Redesigning a minibinder for a TerD family protein

The target was a TerD family protein from Deinococcus sp. Arct2-2.

Target sequence: MPMRLHPGQRANLADLGPLPIPVYCDSAALIIAVRVGSTVEELFSIYNSQDVGGGLTGELQCLVNLVDIPAVVDDLTMIAHSPRVLSGTVQIGAVQFDLAELGSGNTCGVFGRFYRYNGQWKYAAMNLGFPALAGLAGLLRVSEARLNPAPAAS

Starting binder: MAEVMMKVTQQMLDFLKHFKDDFTKEEFERIDKLLNQIMDGVKKENFALIRKKLKQLKAYVKSLVDERENNAVSDLYEQIEYFEDLFLN

The predicted pose of the binder on its target:
């Protein structure tokens, strides 16, 4: 029986299950922004395996191993992106988030974050949706190009 | 930036409504009033008002965190800290 989080609601890490925590979505790409202080230092993107390849097709997940994350990292901002419409759910360990919470007509948004509080990791659901990557880039204070690893079809 | 601040403020307002039973009527009404004053400040780009009302909201919700163990109260406090860190540093 999966637990669903409401935006702003925290989950105890125990409720997410053992490390590493799988983050999975089959209806949207996942982007993780790694924040150090006030700066996003790294961005990782996991796209749907709609581009079929050998033994990697069908696995659309990220494994979050919090014990391996350097102490300087303050949070991992969890982002969903679909060039059409955000729909479906994201599984974060044993917890679910409904992507509809990011708002009708939006193509990307922050659905949660892992963050350090008093030396301990916590997870909170969020619903910061945007109609396009430009708004999300503004939130993260990064260039839009860093958020879209798709080939430049210019 | 005002659009992003409105989204984060609205998330707090929606959170408060969803978890209204975790607050007394007096607490709910005071927090709701402060959040709406912050929203008004955001819409008018009045950063002095935003800072003033956020400081009042943070102090008030902190006092509730200190008085009782309640997950919704502490979740709201951490959302307030997130707003402050993201927009007012």

All structures and binding effects described here were predicted by computer, and none was measured.

The first mutant carried Val4→Ala in the binder's first helix, where the valine rested against target residues Phe130 and Leu139. It was predicted to bind better and became the template for the next mutant. Alanine kept only the Leu139 contact, but the binder's Glu3 now reached Phe130, and its Phe87 reached Leu139. The smaller side chain may have let its neighbours settle closer to this hydrophobic patch.

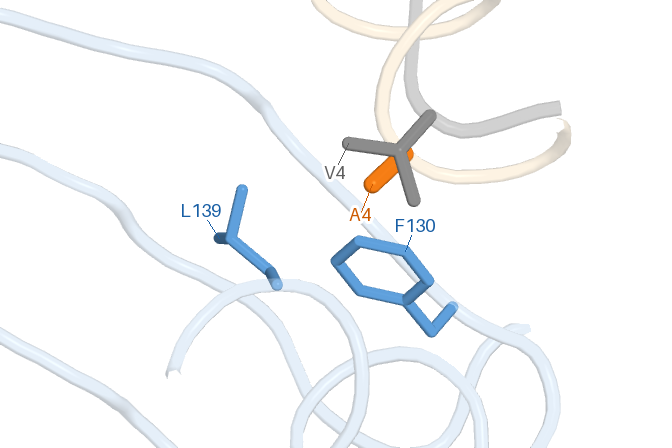
Val4→Ala beside Phe130 and Leu139, with the old side chain gray, the new one orange and target residues blue. Dashes in these pictures mark polar contacts in a single prediction; the text counts only contacts that most of the models share.

Glu3→Ile, Met6→Glu and Leu86→Phe came next. Glu3 lay against the target's Phe130, Met6 had no lasting contact, and Leu86, in the fourth helix, touched target Leu139 and made a backbone hydrogen bond to Arg141. The mutant ranked worse. Phe86 kept the leucine's contacts and added target Arg35, but Ile3 hardly reached Phe130, and the binder's Gln11 lost target Leu128. A looser fit along the first helix may have been the cost.

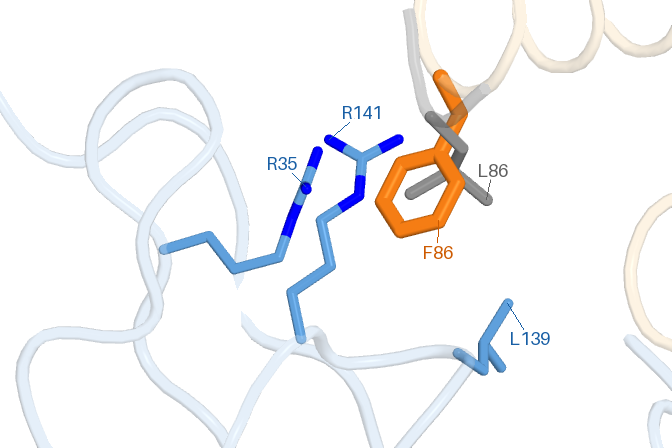
Leu86→Phe with target residues Arg35, Leu139 and Arg141.

Another mutant paired the same Glu3→Ile and Leu86→Phe with Glu29→Asp, at a second-helix position with no steady target contact. It was inferior to the template by the score. Ile3 again only grazed Phe130, and Gln11 shifted its packing from target Leu128 to Asn127. The repeat cast suspicion on the shared substitutions without separating them.

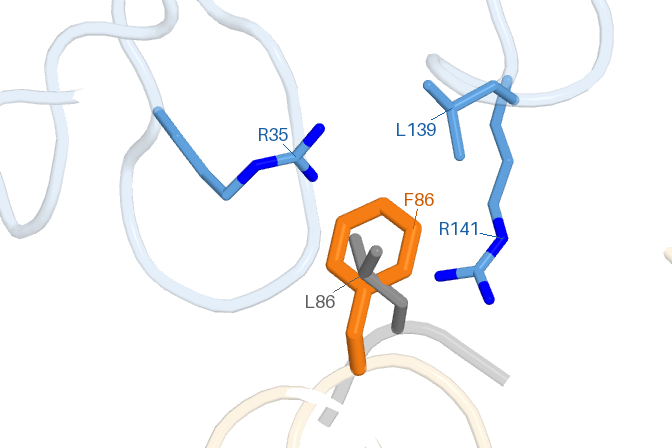
Leu86→Phe in this mutant, near the target's Arg35, Leu139 and Arg141.

Glu3→Arg, Gln11→Arg and Phe15→Leu all altered the first helix. Besides Glu3's contact with Phe130, Gln11 touched the target's Pro7 and Leu128 and hydrogen-bonded to its Asn127 backbone, while Phe15 covered its Gly8 and Gln9. Predicted binding was far worse, and no reliable complex emerged. Arginine may have been too long for the glutamine's place, or leucine a poor stand-in for a flat ring.

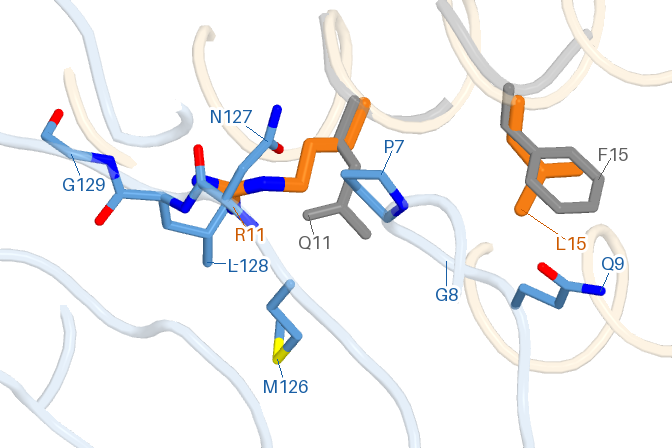
Gln11→Arg and Phe15→Leu laid onto the template's pose, with target Pro7 to Gln9 and Met126 to Gly129.

Ala2→Val, Tyr77→Phe and Leu88→Asn changed peripheral positions: only Tyr77 met the target, brushing its Tyr117. This mutant ranked better, and all three substitutions passed into the template. The new residues were just as detached. Elsewhere, the binder's Asn89 gained a backbone hydrogen bond to target Arg141, while its Ser74 lost a hydrogen bond and its Asp75 a salt bridge to target Arg10, and Phe87 left Leu139. These contacts did not readily explain the gain.

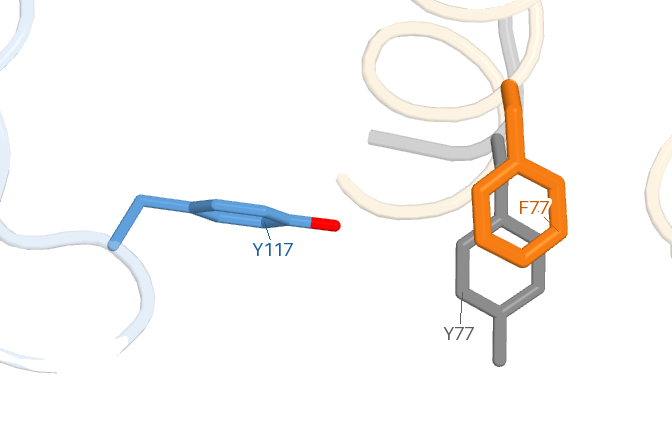
Tyr77→Phe next to the target's Tyr117.

Glu3→Arg was then combined with Asp75→Ser and Gln79→Arg. Glu3 still leaned on Phe130. Asp75 sat against target Gln9 and Arg10, bonding to the Arg10 backbone, and Gln79 touched target Gly8 and bonded to its backbone. The mutant was far inferior by the score and could not be placed with confidence. Removing acidic groups and adding arginines probably suited this arginine-bearing surface poorly.

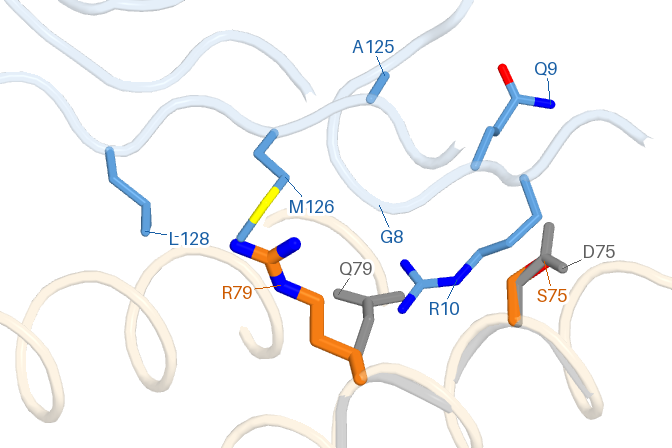
Asp75→Ser and Gln79→Arg on the template's pose, near target Gly8, Gln9, Arg10 and Met126.

The next substitutions were Ala4→Val, Phe15→His and Gln56→Glu. Ala4 touched target Leu139, Phe15 lay over Gly8 and Gln9, and Gln56, in the third helix, had no steady partner. This combination ranked far worse. Val4 regained Phe130, but His15 only skimmed target Pro7 and Gly8, and the binder's Phe19 and Leu86 lost His6 and Leu139, respectively. Valine had already been the poorer choice at position 4, and the smaller, more polar ring at 15 probably added to the loss.

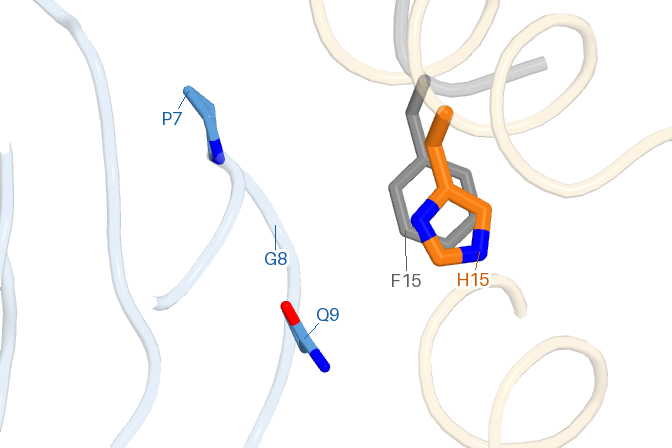
Phe15→His with target residues Pro7, Gly8 and Gln9.

Met1→Ser, Val8→Leu and His18→Leu replaced residues that touched the target's Arg141, Leu128 and His6, respectively. The mutant was predicted to bind far worse. With no trustworthy pose to inspect, the cause stayed open, though leucine may have had the wrong shape at 8 or 18.

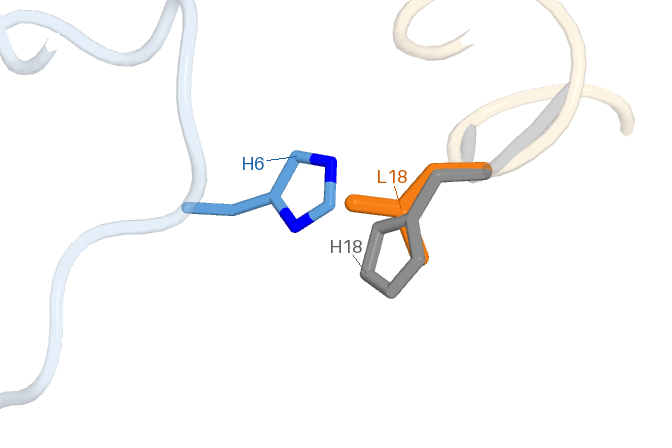
His18→Leu laid onto the template's pose beside target His6.

Leu86→Phe was also tested alone, on a template whose leucine touched only target Leu139. It ranked about the same and was not kept. The ring retained Leu139 and reached Arg141, with a backbone hydrogen bond there too, while the binder's Met1 lost Arg141, perhaps an even trade. This pointed toward Glu3→Ile in the earlier paired losses, although the template had since changed.

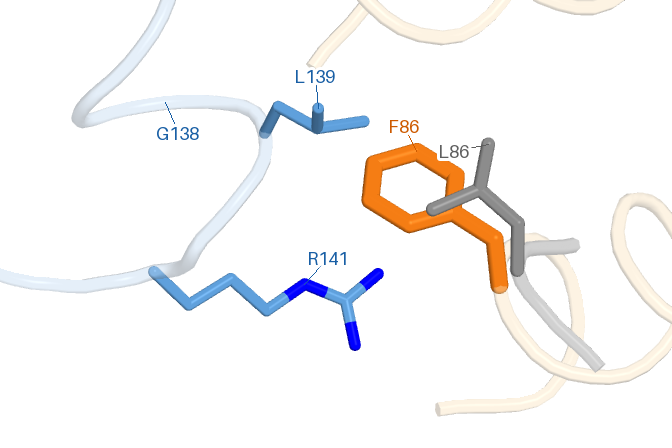
Leu86→Phe alone, with the target's Gly138, Leu139 and Arg141.

Asp75→Leu, another single substitution, replaced the aspartate that lay on target Gln9 and Arg10 and bonded to the Arg10 backbone. Binding was predicted to be far worse, with no dependable pose. Leucine is similar in size, but its side chain cannot accept a hydrogen bond or complement a nearby positive charge, so the carboxylate was probably what mattered.

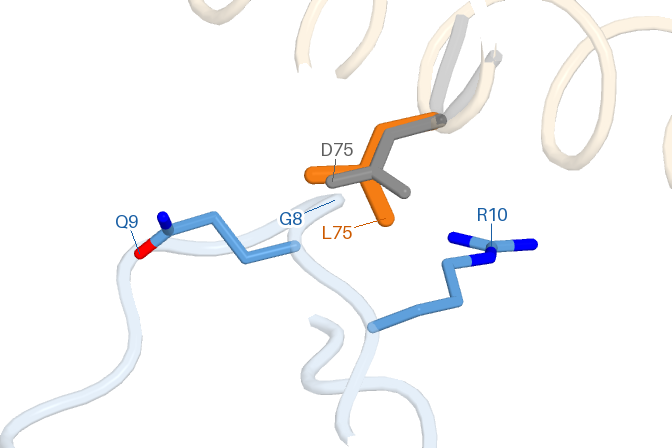
Asp75→Leu on the template's pose, with target Gly8, Gln9 and Arg10.

Ala4→Arg, Gln79→Met and Tyr82→Gly arrived together. Ala4 touched the target's Leu139, Gln79 bonded to its Gly8 backbone, and Tyr82 rested on its Arg113 and Met126. The mutant ranked far worse and lacked a convincing pose. Each substitution was a plausible cause: arginine added bulk where less had helped, methionine removed a hydrogen-bonding amide, and glycine removed a ring and tends to weaken helices.

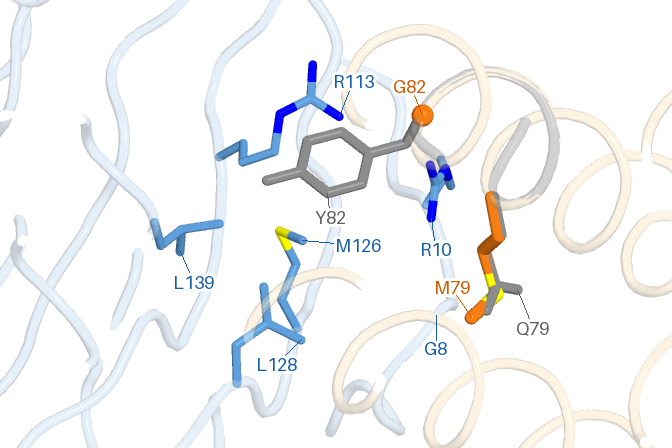
Gln79→Met and Tyr82→Gly on the template's pose, near target Gly8, Arg10, Arg113 and Met126.

Met6→Glu, Val8→Ile and Leu86→Trp followed. Met6 had no steady contact, while Val8 touched target Leu128 and Leu86 touched Leu139. The mutant was superior by the score and became the template. Glu6 remained uninvolved, but Ile8 spanned both leucines. Trp86 packed against Leu139 and Arg141, hydrogen-bonding to the Leu139 backbone and, through a backbone bond, to Arg141. Fuller coverage of the leucines may have helped, as may tryptophan's ring NH, which phenylalanine lacks, but neither substitution was tested alone.

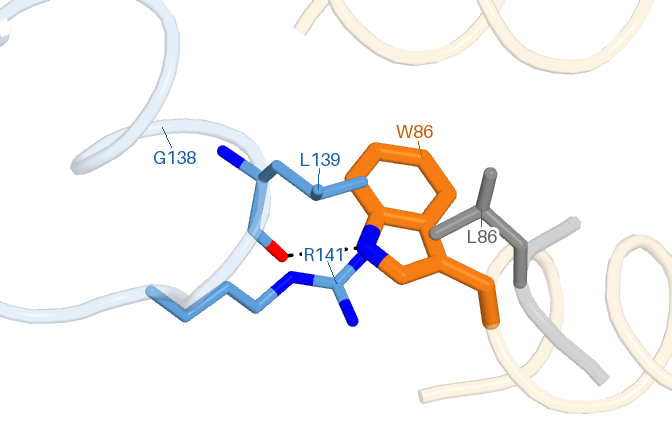
Leu86→Trp with target residues Gly138, Leu139 and Arg141.

Glu3→Ile, Phe15→Tyr and His18→Ile altered contacts with the target's Phe130, its Gly8 and Gln9, and its His6, respectively. The mutant was predicted to bind worse. Ile3 did pack against Phe130 this time, but Tyr15 kept only Gly8 and Ile18 lost its hold on the target. Thinner coverage of the target's N-terminal segment was a likely contributor.

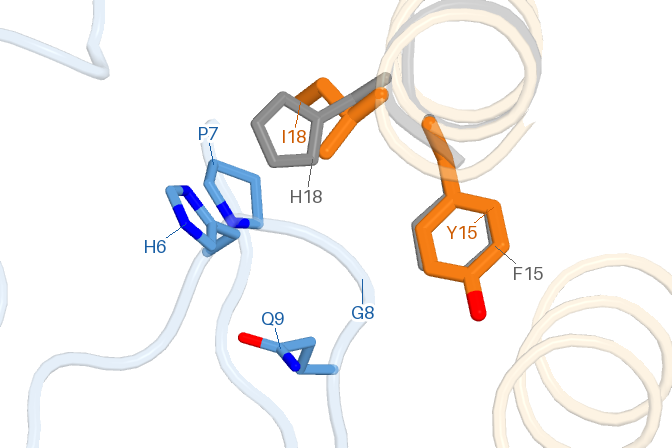
Phe15→Tyr and His18→Ile beside target His6 to Gln9.

Lys7→Gly, Glu78→Asp and Asp85→Gln changed charged binder residues. Lys7 lay along target Gly129 and Phe130, bonding to the Gly129 backbone. Glu78 formed salt bridges with target Arg10 and Lys122, bonded to Tyr115 and touched Tyr117, and Asp85 paired with target Arg35. This mutant was inferior by the score. Asp78 kept Arg10 and Tyr115 but exchanged Lys122 for Arg113 and lost Tyr117. Gly7 merely grazed Leu128, and Gln85 had no stable partner. The retained acid may have limited the damage.

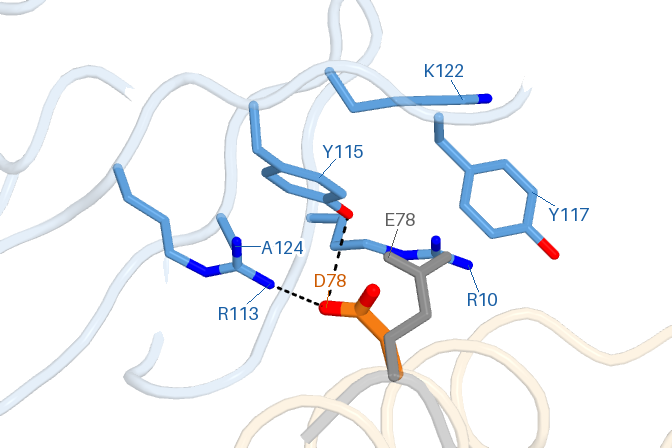
Glu78→Asp among target Arg10, Arg113, Tyr115, Tyr117 and Lys122.

Lys7→Arg, Phe19→Gln and Glu78→Gln affected the lysine on target Gly129 and Phe130, the ring on His6 and Gln9, and the acid between Arg10 and Lys122. The mutant ranked far worse, and its position on the target was uncertain. Neutral glutamine cannot form the glutamate's salt bridges, a plausible reason, although the other substitutions could have contributed.

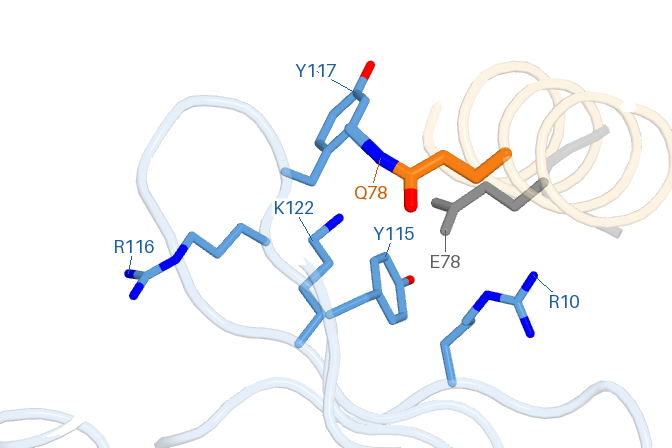
Glu78→Gln laid onto the template's pose, with target Arg10, Tyr115, Tyr117 and Lys122.

Lys7→Leu, Phe19→Tyr and Asp85→Gly again changed the partners of target Gly129 and Phe130, His6 and Gln9, and Arg35. Predicted binding was worse. Leu7 touched Leu128 and Phe130 without the Gly129 hydrogen bond, Tyr19 bonded to Gln9 but left His6, and Gly85 lost the salt bridge. The new contacts apparently did not make up for the old ones.

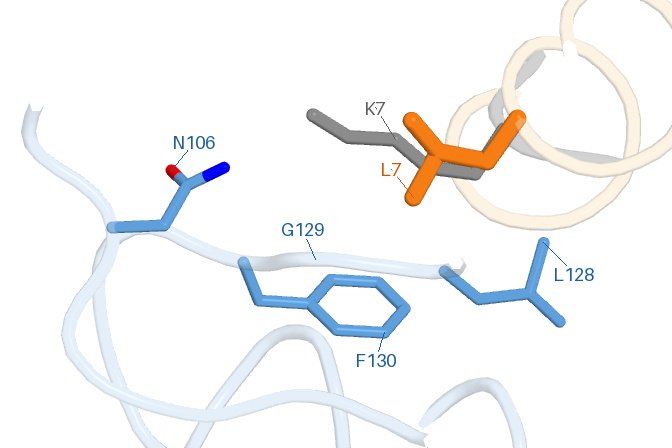
Lys7→Leu near the target's Asn106, Leu128, Gly129 and Phe130.

The best design overall carried Ala2→Val, Val4→Ala, Met6→Glu, Val8→Ile, Tyr77→Phe, Leu86→Trp and Leu88→Asn. It ranked far better than the starting binder, with a confidently predicted interface.

Final binder: MVEAMEKITQQMLDFLKHFKDDFTKEEFERIDKLLNQIMDGVKKENFALIRKKLKQLKAYVKSLVDERENNAVSDLFEQIEYFEDWFNN

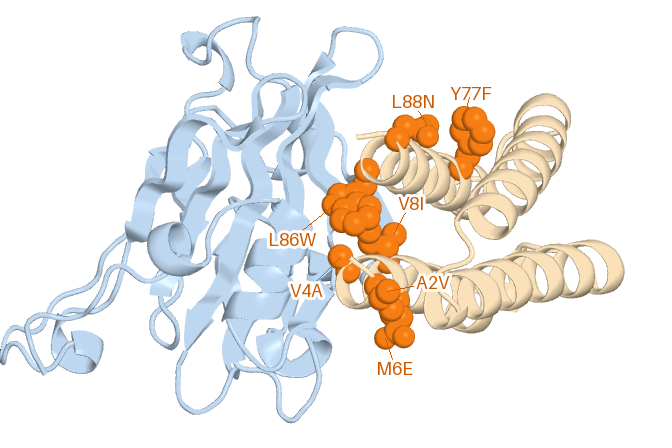
The final complex, with the target pale blue, the binder pale orange and the side chains that differ from the start as orange spheres.

Against this target, the predictions favor a binder that engages through its first and fourth helices. The target's hydrophobic Leu128, Phe130 and Leu139 were best covered by a small Ala4 together with Glu3, Ile8 and Trp86. Exposed target backbone called for hydrogen-bonding partners: binder Lys7 for Gly129, Gln11 for Asn127, Asp75 for Arg10 and Gln79 for Gly8. Binder Phe15, His18 and Phe19 supplied rings over target His6, Gly8 and Gln9, as Tyr82 did over Arg113 and Met126. Acids at binder positions 78 and 85 matched the target's Arg10, Lys122 and Arg35.

The predictions argue against a hydrophobic residue at 75 and extra bulk at 4, the positions with the most direct evidence. Less certainly, because the substitutions came in groups, they disfavor adding arginines to the binding face, removing its acids, replacing Lys7, or exchanging the rings at 15, 18, 19 and 82.